# A nanobody against caltractin

The nanobody covers a largely helical surface of fungal caltractin: a hydrophobic hollow bordered by a run of glutamates and by both ends of the target chain. All structures and binding changes here come from computation, and none has been checked by measurement.

Target sequence: MMTNVKSYKASKNTSSKPRRNELTAEQKQEIREAFDLFDTDGSGTIDLKELKVAMRALGFEPKKDEVKKLIAEIDKNGSGTIDFNEFLELMTAKMEEILKAFRLFDDDNTGKISFKNLKRVAKELGENLTDEEIQEMIDEADKDGDGEINEEEFLRVMKKTSLY

Starting nanobody: DVQLQESGGGSVQAGGSLTLSCTASGLDVSDASMGWYRQAPGKERELIATIRRRGRTYYKDSVQGRFIITRDNTGDNTKSTVTLQMNRLKPEDTAVYYCNTFLFLGLQRTWGQGTRVTVSS

The two are predicted to dock like this:
Amino acid sequence: MMTNVKSYKASKNTSSKPRRNELTAEQKQEIREAFDLFDTDGSGTIDLKELKVAMRALGFEPKKDEVKKLIAEIDKNGSGTIDFNEFLELMTAKMEEILKAFRLFDDDNTGKISFKNLKRVAKELGENLTDEEIQEMIDEADKDGDGEINEEEFLRVMKKTSLY
Amino acid sequence: DVQLQESGGGSVQAGGSLTLSCTASGLDVSDASMGWYRQAPGKERELIATIRRRGRTYYKDSVQGRFIITRDNTGDNTKSTVTLQMNRLKPEDTAVYYCNTFLFLGLQRTWGQGTRVTVSS
Repeated sequence: MMTNVKSYKASKNTSSKPRRNELTAEQKQEIREAFDLFDTDGSGTIDLKELKVAMRALGFEPKKDEVKKLIAEIDKNGSGTIDFNEFLELMTAKMEEILKAFRLFDDDNTGKISFKNLKRVAKELGENLTDEEIQEMIDEADKDGDGEINEEEFLRVMKKTSLY
Repeated sequence: DVQLQESGGGSVQAGGSLTLSCTASGLDVSDASMGWYRQAPGKERELIATIRRRGRTYYKDSVQGRFIITRDNTGDNTKSTVTLQMNRLKPEDTAVYYCNTFLFLGLQRTWGQGTRVTVSS
């Protein structure tokens, strides 16, 4: 029985359209605004002590251990600060990891996750999700009420999980 | 990250009972399923029981009627505990039992460290 999600992701990634580390202009602007909130002296850098709060401004809920690992990866120079390009790269990587799951569901490239998309993935993973359970997932994510999950809705829901 | 704490493994005589427990921390309670897998020496890891956030259960045929999975999502959306009551244990139930969480929308699965169950004849 195939129950390993990492195996599923790997097998699908080789057949998926390549994704570049590109966010929409609106997403980049949101990242700029979050950064600028903490760049109070206009230096182009923010204190790494503010990283957790800056990520929260973008809707993430990172844990203390996650932030410690991120700081260790970023602060190789020992400066205690992060510039906008470093912050942008970090947040882009986080968002792209979430959007990889989105694209695995949206295999017909409609820009939305449909009931059919969720049912297909459940079957491929051997998950016994009922139609009612699938609909509940849609209802909880679908803020605009159109019956499907767009990228913004998906990203909003997934940013708050500790799994990313 | 999701953190899993398992307990309840040990040795028991055939016909006896054991209760396994697993607490998942750092999850939104509403979306993840939880369950138990086991792996006997020389065999593949196999799913034995799952429970969804709203209580729907699944059992492998070989444990149906002997094992009972329950779930308690007490008070806080960041914590979920599952319990596997194992009754009328047989030597073929001897295995390492792994707690598991699965967040379907994130395509994310997390495994516990495993707890050993030995059933002697």

Numbering runs sequentially along each chain, with no antibody scheme. Every swap is in the binder and is made on the baseline, the best design so far.

## CDR3 and the flanking arginines

Problem: Binder F104 sits among target F105, V121, A122, L125, L129 and M137, while binder L105 meets target M137, F154 and M158. Is F104→W/L105→Q likely to help or hurt the interaction?

Solution: It likely hurts badly, so the starting design remains the baseline. No reliable pose emerges. Tryptophan may crowd the hollow, or glutamine may bury a polar group without a partner.

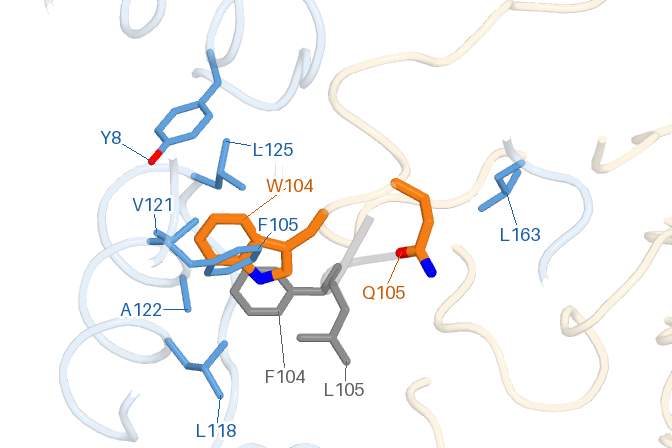
F104→W/L105→Q overlaid on the baseline pose near target F105, V121 and L125, with old side chains gray, new ones orange and target residues blue. Only one of the repeated predictions is pictured each time, with dashes for its possible hydrogen bonds; the text counts only contacts that most of the models share.

Problem: Binder L103 rests against target M158, T161 and L163, and binder G106 makes a backbone hydrogen bond to target Y164. Does L103→D/G106→N at least match the baseline?

Solution: No, it is predicted to fall far short and is dropped. Its placement is uncertain, but aspartate plausibly suits these mostly nonpolar neighbors poorly, and asparagine may lack room.

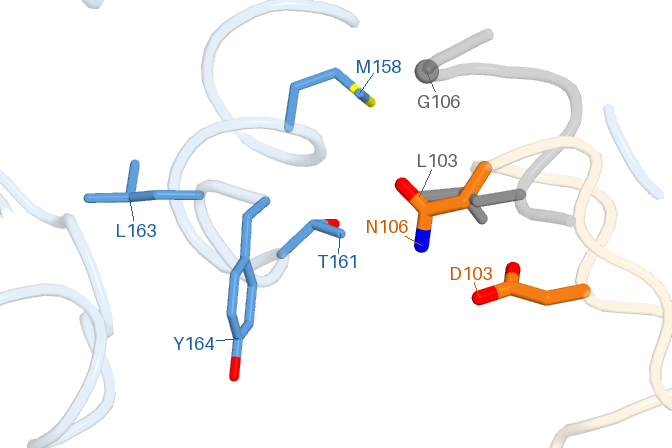
L103→D/G106→N beside target M158, T161, L163 and Y164.

Problem: Binder R56 forms a salt bridge with target E133, touches T130 and hydrogen-bonds to the N128 backbone; binder F104 fills the hollow. Briefly: R56→G/F104→Y and binding?

Solution: The pair severely impairs predicted binding and is discarded. With no dependable pose, lost arginine contacts and a buried hydroxyl are both possible causes.

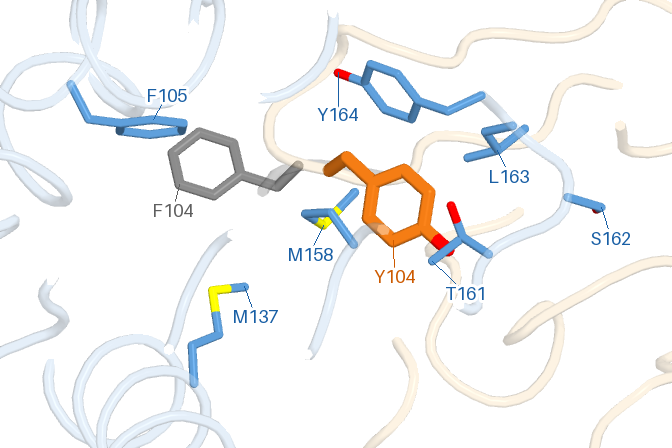
F104→Y superimposed on the baseline pose, with target F105, M137 and M158.

Problem: Binder R56 pairs with target E133, while binder R109 pairs with target E127 and lies against T3 and V5. What is the binding outcome of R56→Q/R109→I?

Solution: A large predicted reduction, so both arginines stay. The variant cannot be placed confidently. Removing positive charges beside target glutamates may explain the loss.

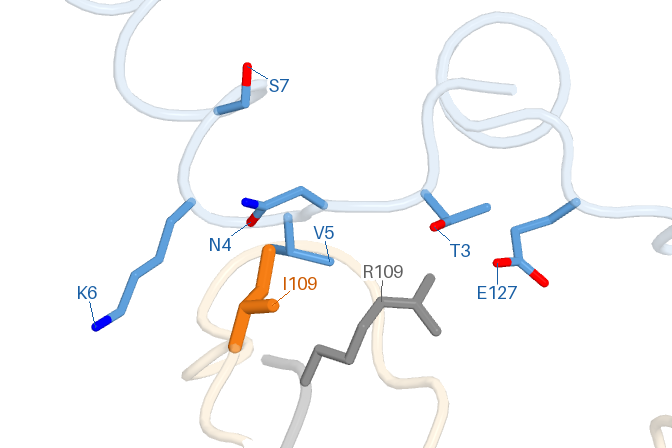
R109→I overlaid on the baseline pose near target T3, V5 and E127.

## Around the target's C-terminal tail

Problem: Binder R54 forms salt bridges with target E136 and E140, and binder Q108 leans on target Y164. Is binding increased, decreased or unchanged by R54→H/Q108→L?

Solution: Sharply decreased in the prediction, and the baseline stands. No trustworthy pose shows why. Histidine is shorter than arginine and mostly neutral, but the leucine could equally be responsible.

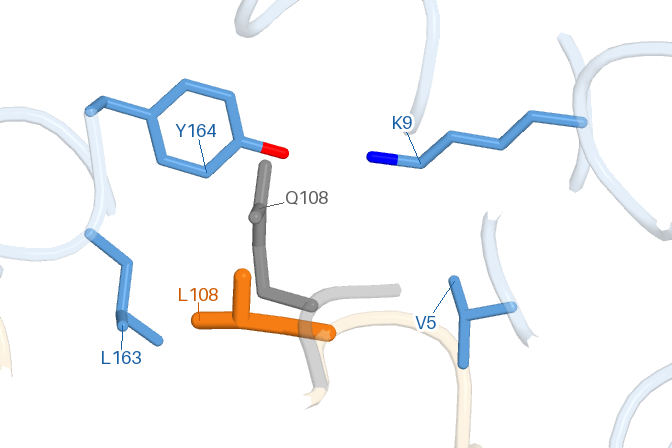
Q108→L laid onto the baseline pose, with target K9, L163 and Y164.

Problem: Binder F102 touches target V5 and E127, and binder G106 bonds through its backbone to target Y164. Could you say whether F102→L/G106→Y is likely to help or hurt?

Solution: It likely hurts, though less drastically than the earlier variants, and is not kept. The pose is unresolved. Leucine may cover less surface, or tyrosine may be too bulky for glycine's place.

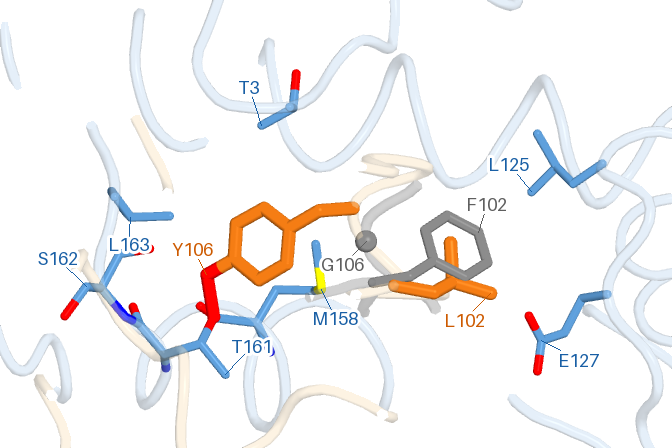
F102→L/G106→Y with target L125, E127, M158 and L163.

Problem: In CDR1, binder L27 contacts target L163, and binder D31 sits near the like charge of target E140. Is L27→I/D31→S at least as good as the baseline?

Solution: No, its computed binding is far poorer, and it is set aside. No reliable contacts explain this. Removing a repulsion ought to help, so isoleucine's branching may be at fault, but neither swap is tested alone.

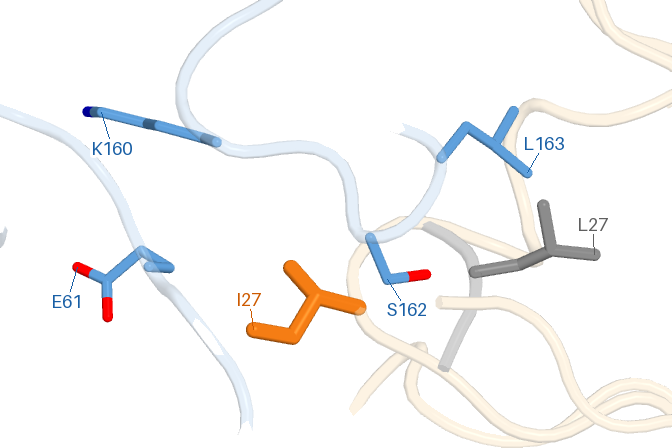
L27→I superimposed on the baseline pose near target K160, S162 and L163.

Problem: Binder L103 lies against target M158, T161 and L163, and binder Q108 against target Y164. Briefly: L103→E/Q108→L and binding?

Solution: Modelled binding is greatly impaired, leaving the baseline in place. There is no convincing pose. Both acids tried at 103 accompany losses, suggesting a nonpolar preference, although Q108→L also appears in an earlier loss.

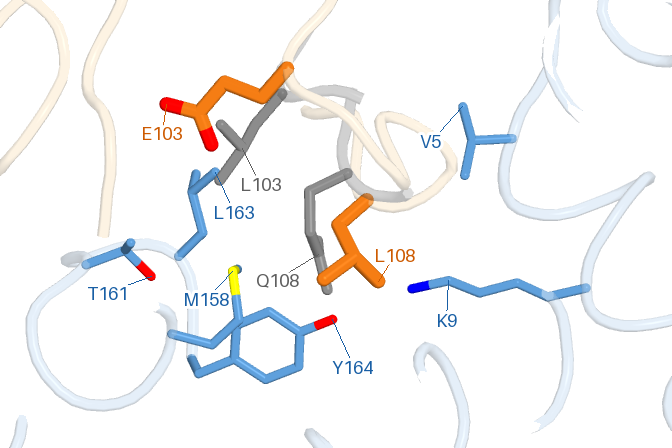
L103→E/Q108→L overlaid on the baseline pose, with target M158, T161, L163 and Y164.

## CDR2 and the neighboring hollow

Problem: Binder R52 hydrogen-bonds to the target's N128 backbone, touches L129 and pairs with E133; binder R53 pairs with target E140. What is the binding outcome of R52→Y/R53→F?

Solution: A predicted improvement, and this variant becomes the baseline. Y52 lies against target N128 and L129, and F53 against target E133 and M137, while binder L107 loses contact with target Y8. The rings may bury enough surface at the hollow's edge to outweigh the lost salt bridges, though their separate contributions are unknown.

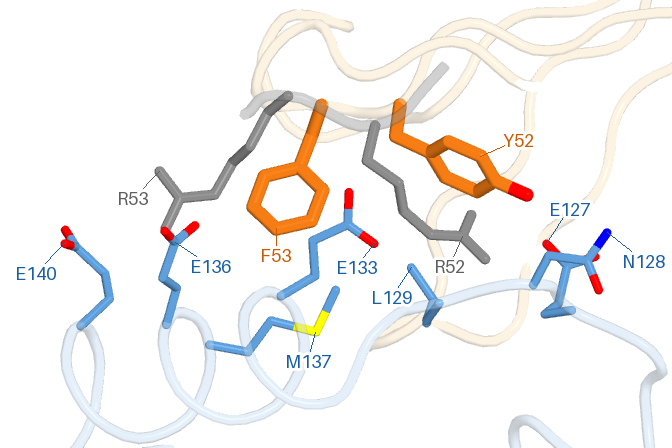
R52→Y/R53→F beside target N128, L129, E133, M137 and E140.

Problem: Binder Y52 now meets target N128 and L129, and binder L105 nestles against target M137, F154 and M158. Does Y52→H/L105→E leave binding increased, decreased or unchanged?

Solution: Greatly decreased, by computation, so neither swap is kept. No firm pose results. Burying glutamate is a plausible cost, echoing the glutamine variant at 105, though histidine may contribute.

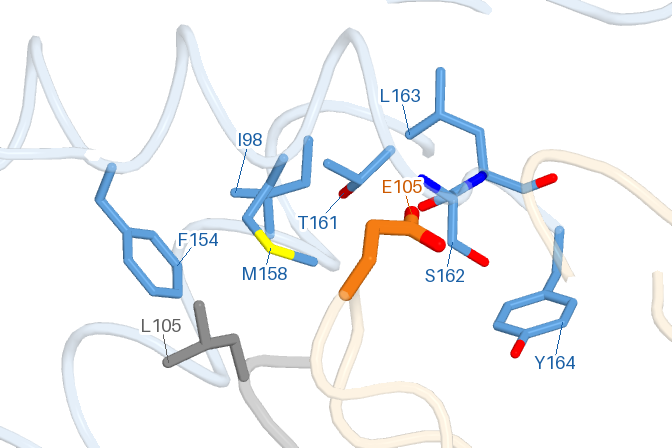
L105→E laid onto the baseline pose near target I98, F154 and M158.

Problem: Binder Y58 only grazes target N128, while binder F104 is surrounded by target F105, L118, V121, A122, L129 and M137. Would you expect Y58→N/F104→P to help or hurt?

Solution: It is expected to hurt severely, and the baseline holds. Its placement is unclear, but proline probably leaves the hollow underfilled and constrains the loop's backbone.

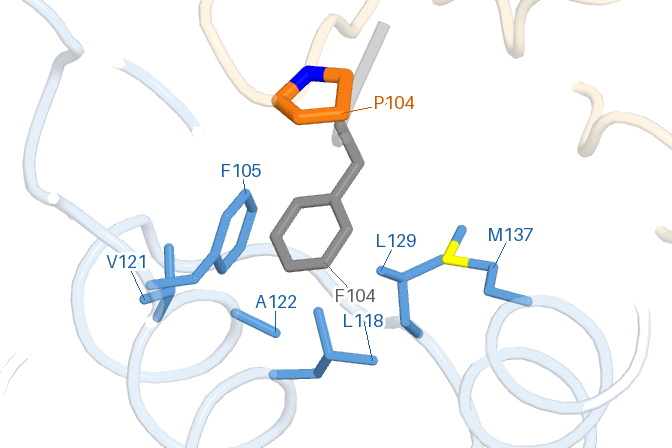
F104→P overlaid on the baseline pose among target F105, L118, V121 and M137.

Problem: In this baseline, binder F102 contacts target L125 and E127, and binder G106 brushes target A101 and M158. Does F102→Y/G106→W clear the baseline's bar?

Solution: No, it is predicted to fall far short and is dropped. Y102 keeps only target E127. W106 reaches target E97, I98, M158 and L163 and hydrogen-bonds to T161, and binder L105 gains target F105. However, binder L107 loses target A101, and binder Q108 loses target Y164. The large ring may displace the loop, so added contacts need not mean a better fit.

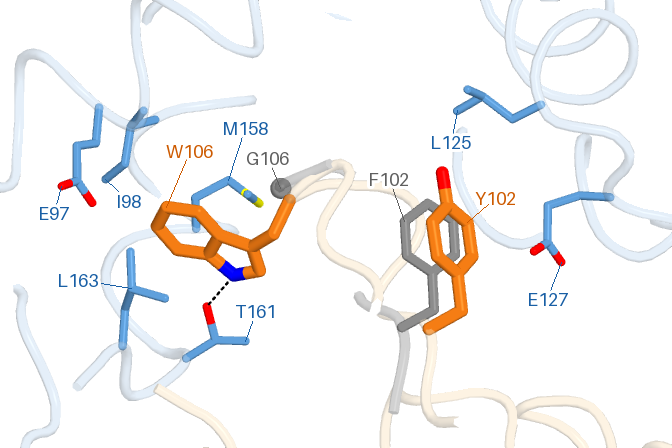
F102→Y/G106→W with target E97, I98, E127, M158 and T161.

## The acidic rim and the chain ends

Problem: Binder R54 forms a salt bridge with target E136, and binder Y58 lightly touches target N128. What is the binding outcome of R54→N/Y58→S?

Solution: A steep computed reduction, so the baseline is retained. No dependable pose clarifies it. The lost charge may matter here, or Y58 may support the shape of CDR2.

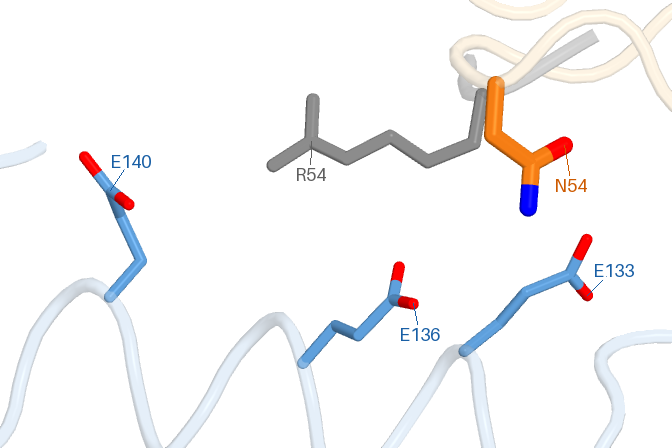
R54→N superimposed on the baseline pose near target E133, E136 and E140.

Problem: Binder D31 now makes only glancing contact with target T161, as binder G106 does with target A101 and M158. Briefly: D31→F/G106→A and binding?

Solution: The pair improves predicted binding and is carried forward as the baseline. F31 covers target E136, M137 and E140. A106 touches target Y164 and makes backbone hydrogen bonds to it and to K9. Binder L107 gains packing against target K9, binder Q108 shifts from target Y164 to L163, and binder L105 loses target F154. Phenylalanine plausibly adds buried surface while removing an acid near glutamates, and alanine may steady the loop without crowding it. Neither can be credited alone.

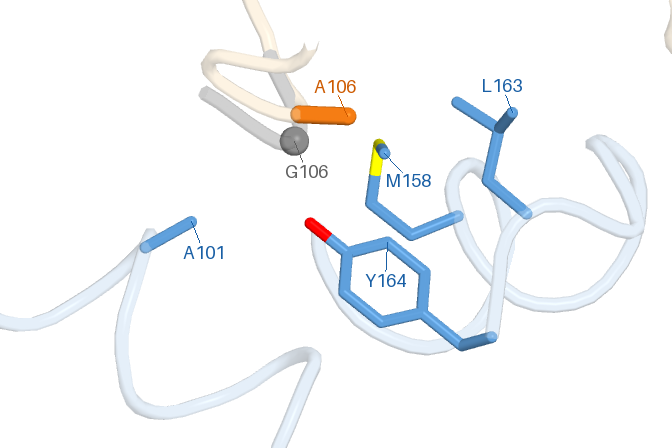
G106→A beside target A101, M158, L163 and Y164.

Problem: Binder R54 pairs with target E136, and binder Q108 rests on target L163. Is binding increased, decreased or unchanged with R54→T/Q108→E?

Solution: Essentially unchanged in the prediction, so the baseline stays. T54 hydrogen-bonds to target E133, and E108 forms a salt bridge with target K9 while keeping L163. Binder D28 gains a backbone hydrogen bond with target T161, and binder R109 and W111 reach target T3. Meanwhile, A106 loses its bond to target Y164, and R109 leaves target V5. Gains and losses may cancel.

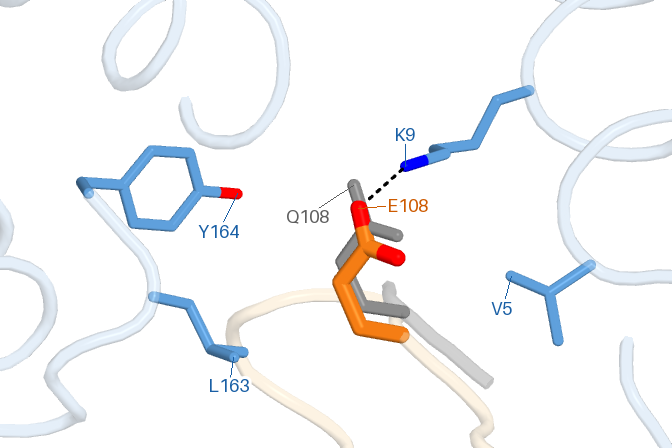
Q108→E with target V5, K9, L163 and Y164.

## The whole interface

The best design carries D31→F/R52→Y/R53→F/G106→A. It is predicted to bind far better than the starting nanobody, with moderate confidence in the modelled interface.

Final sequence: DVQLQESGGGSVQAGGSLTLSCTASGLDVSFASMGWYRQAPGKERELIATIYFRGRTYYKDSVQGRFIITRDNTGDNTKSTVTLQMNRLKPEDTAVYYCNTFLFLALQRTWGQGTRVTVSS

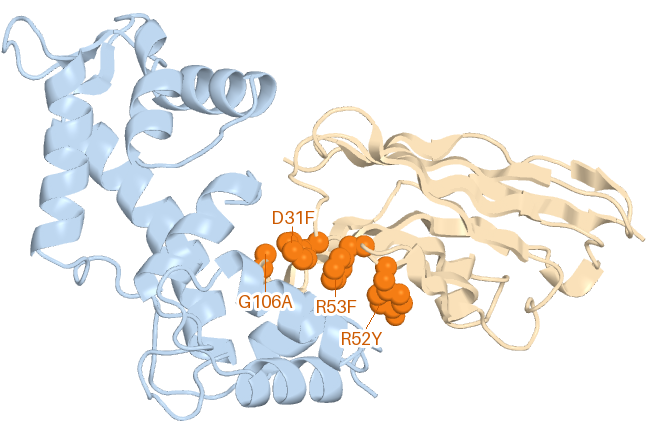
The final complex, with the target pale blue, the binder pale orange and side chains that differ from the start as orange spheres.

The predictions favor a hydrophobic CDR3: phenylalanine at 104 in the hollow, leucines at 103, 105 and 107 around it, phenylalanine at 102, and a small residue such as alanine at 106. Along the acidic rim they favor aromatics at binder positions 31, 52 and 53, which reach target L129 and M137. Binder R56 and R109 retain salt bridges to target E133 and E127, while binder positions 54 and 108 tolerate threonine and glutamate together.

Because every swap comes paired, these preferences are inferences. The predictions argue against acids at 103, polar or charged residues at 105, tryptophan, tyrosine or proline at 104, bulky residues at 106, and giving up the arginine at 56.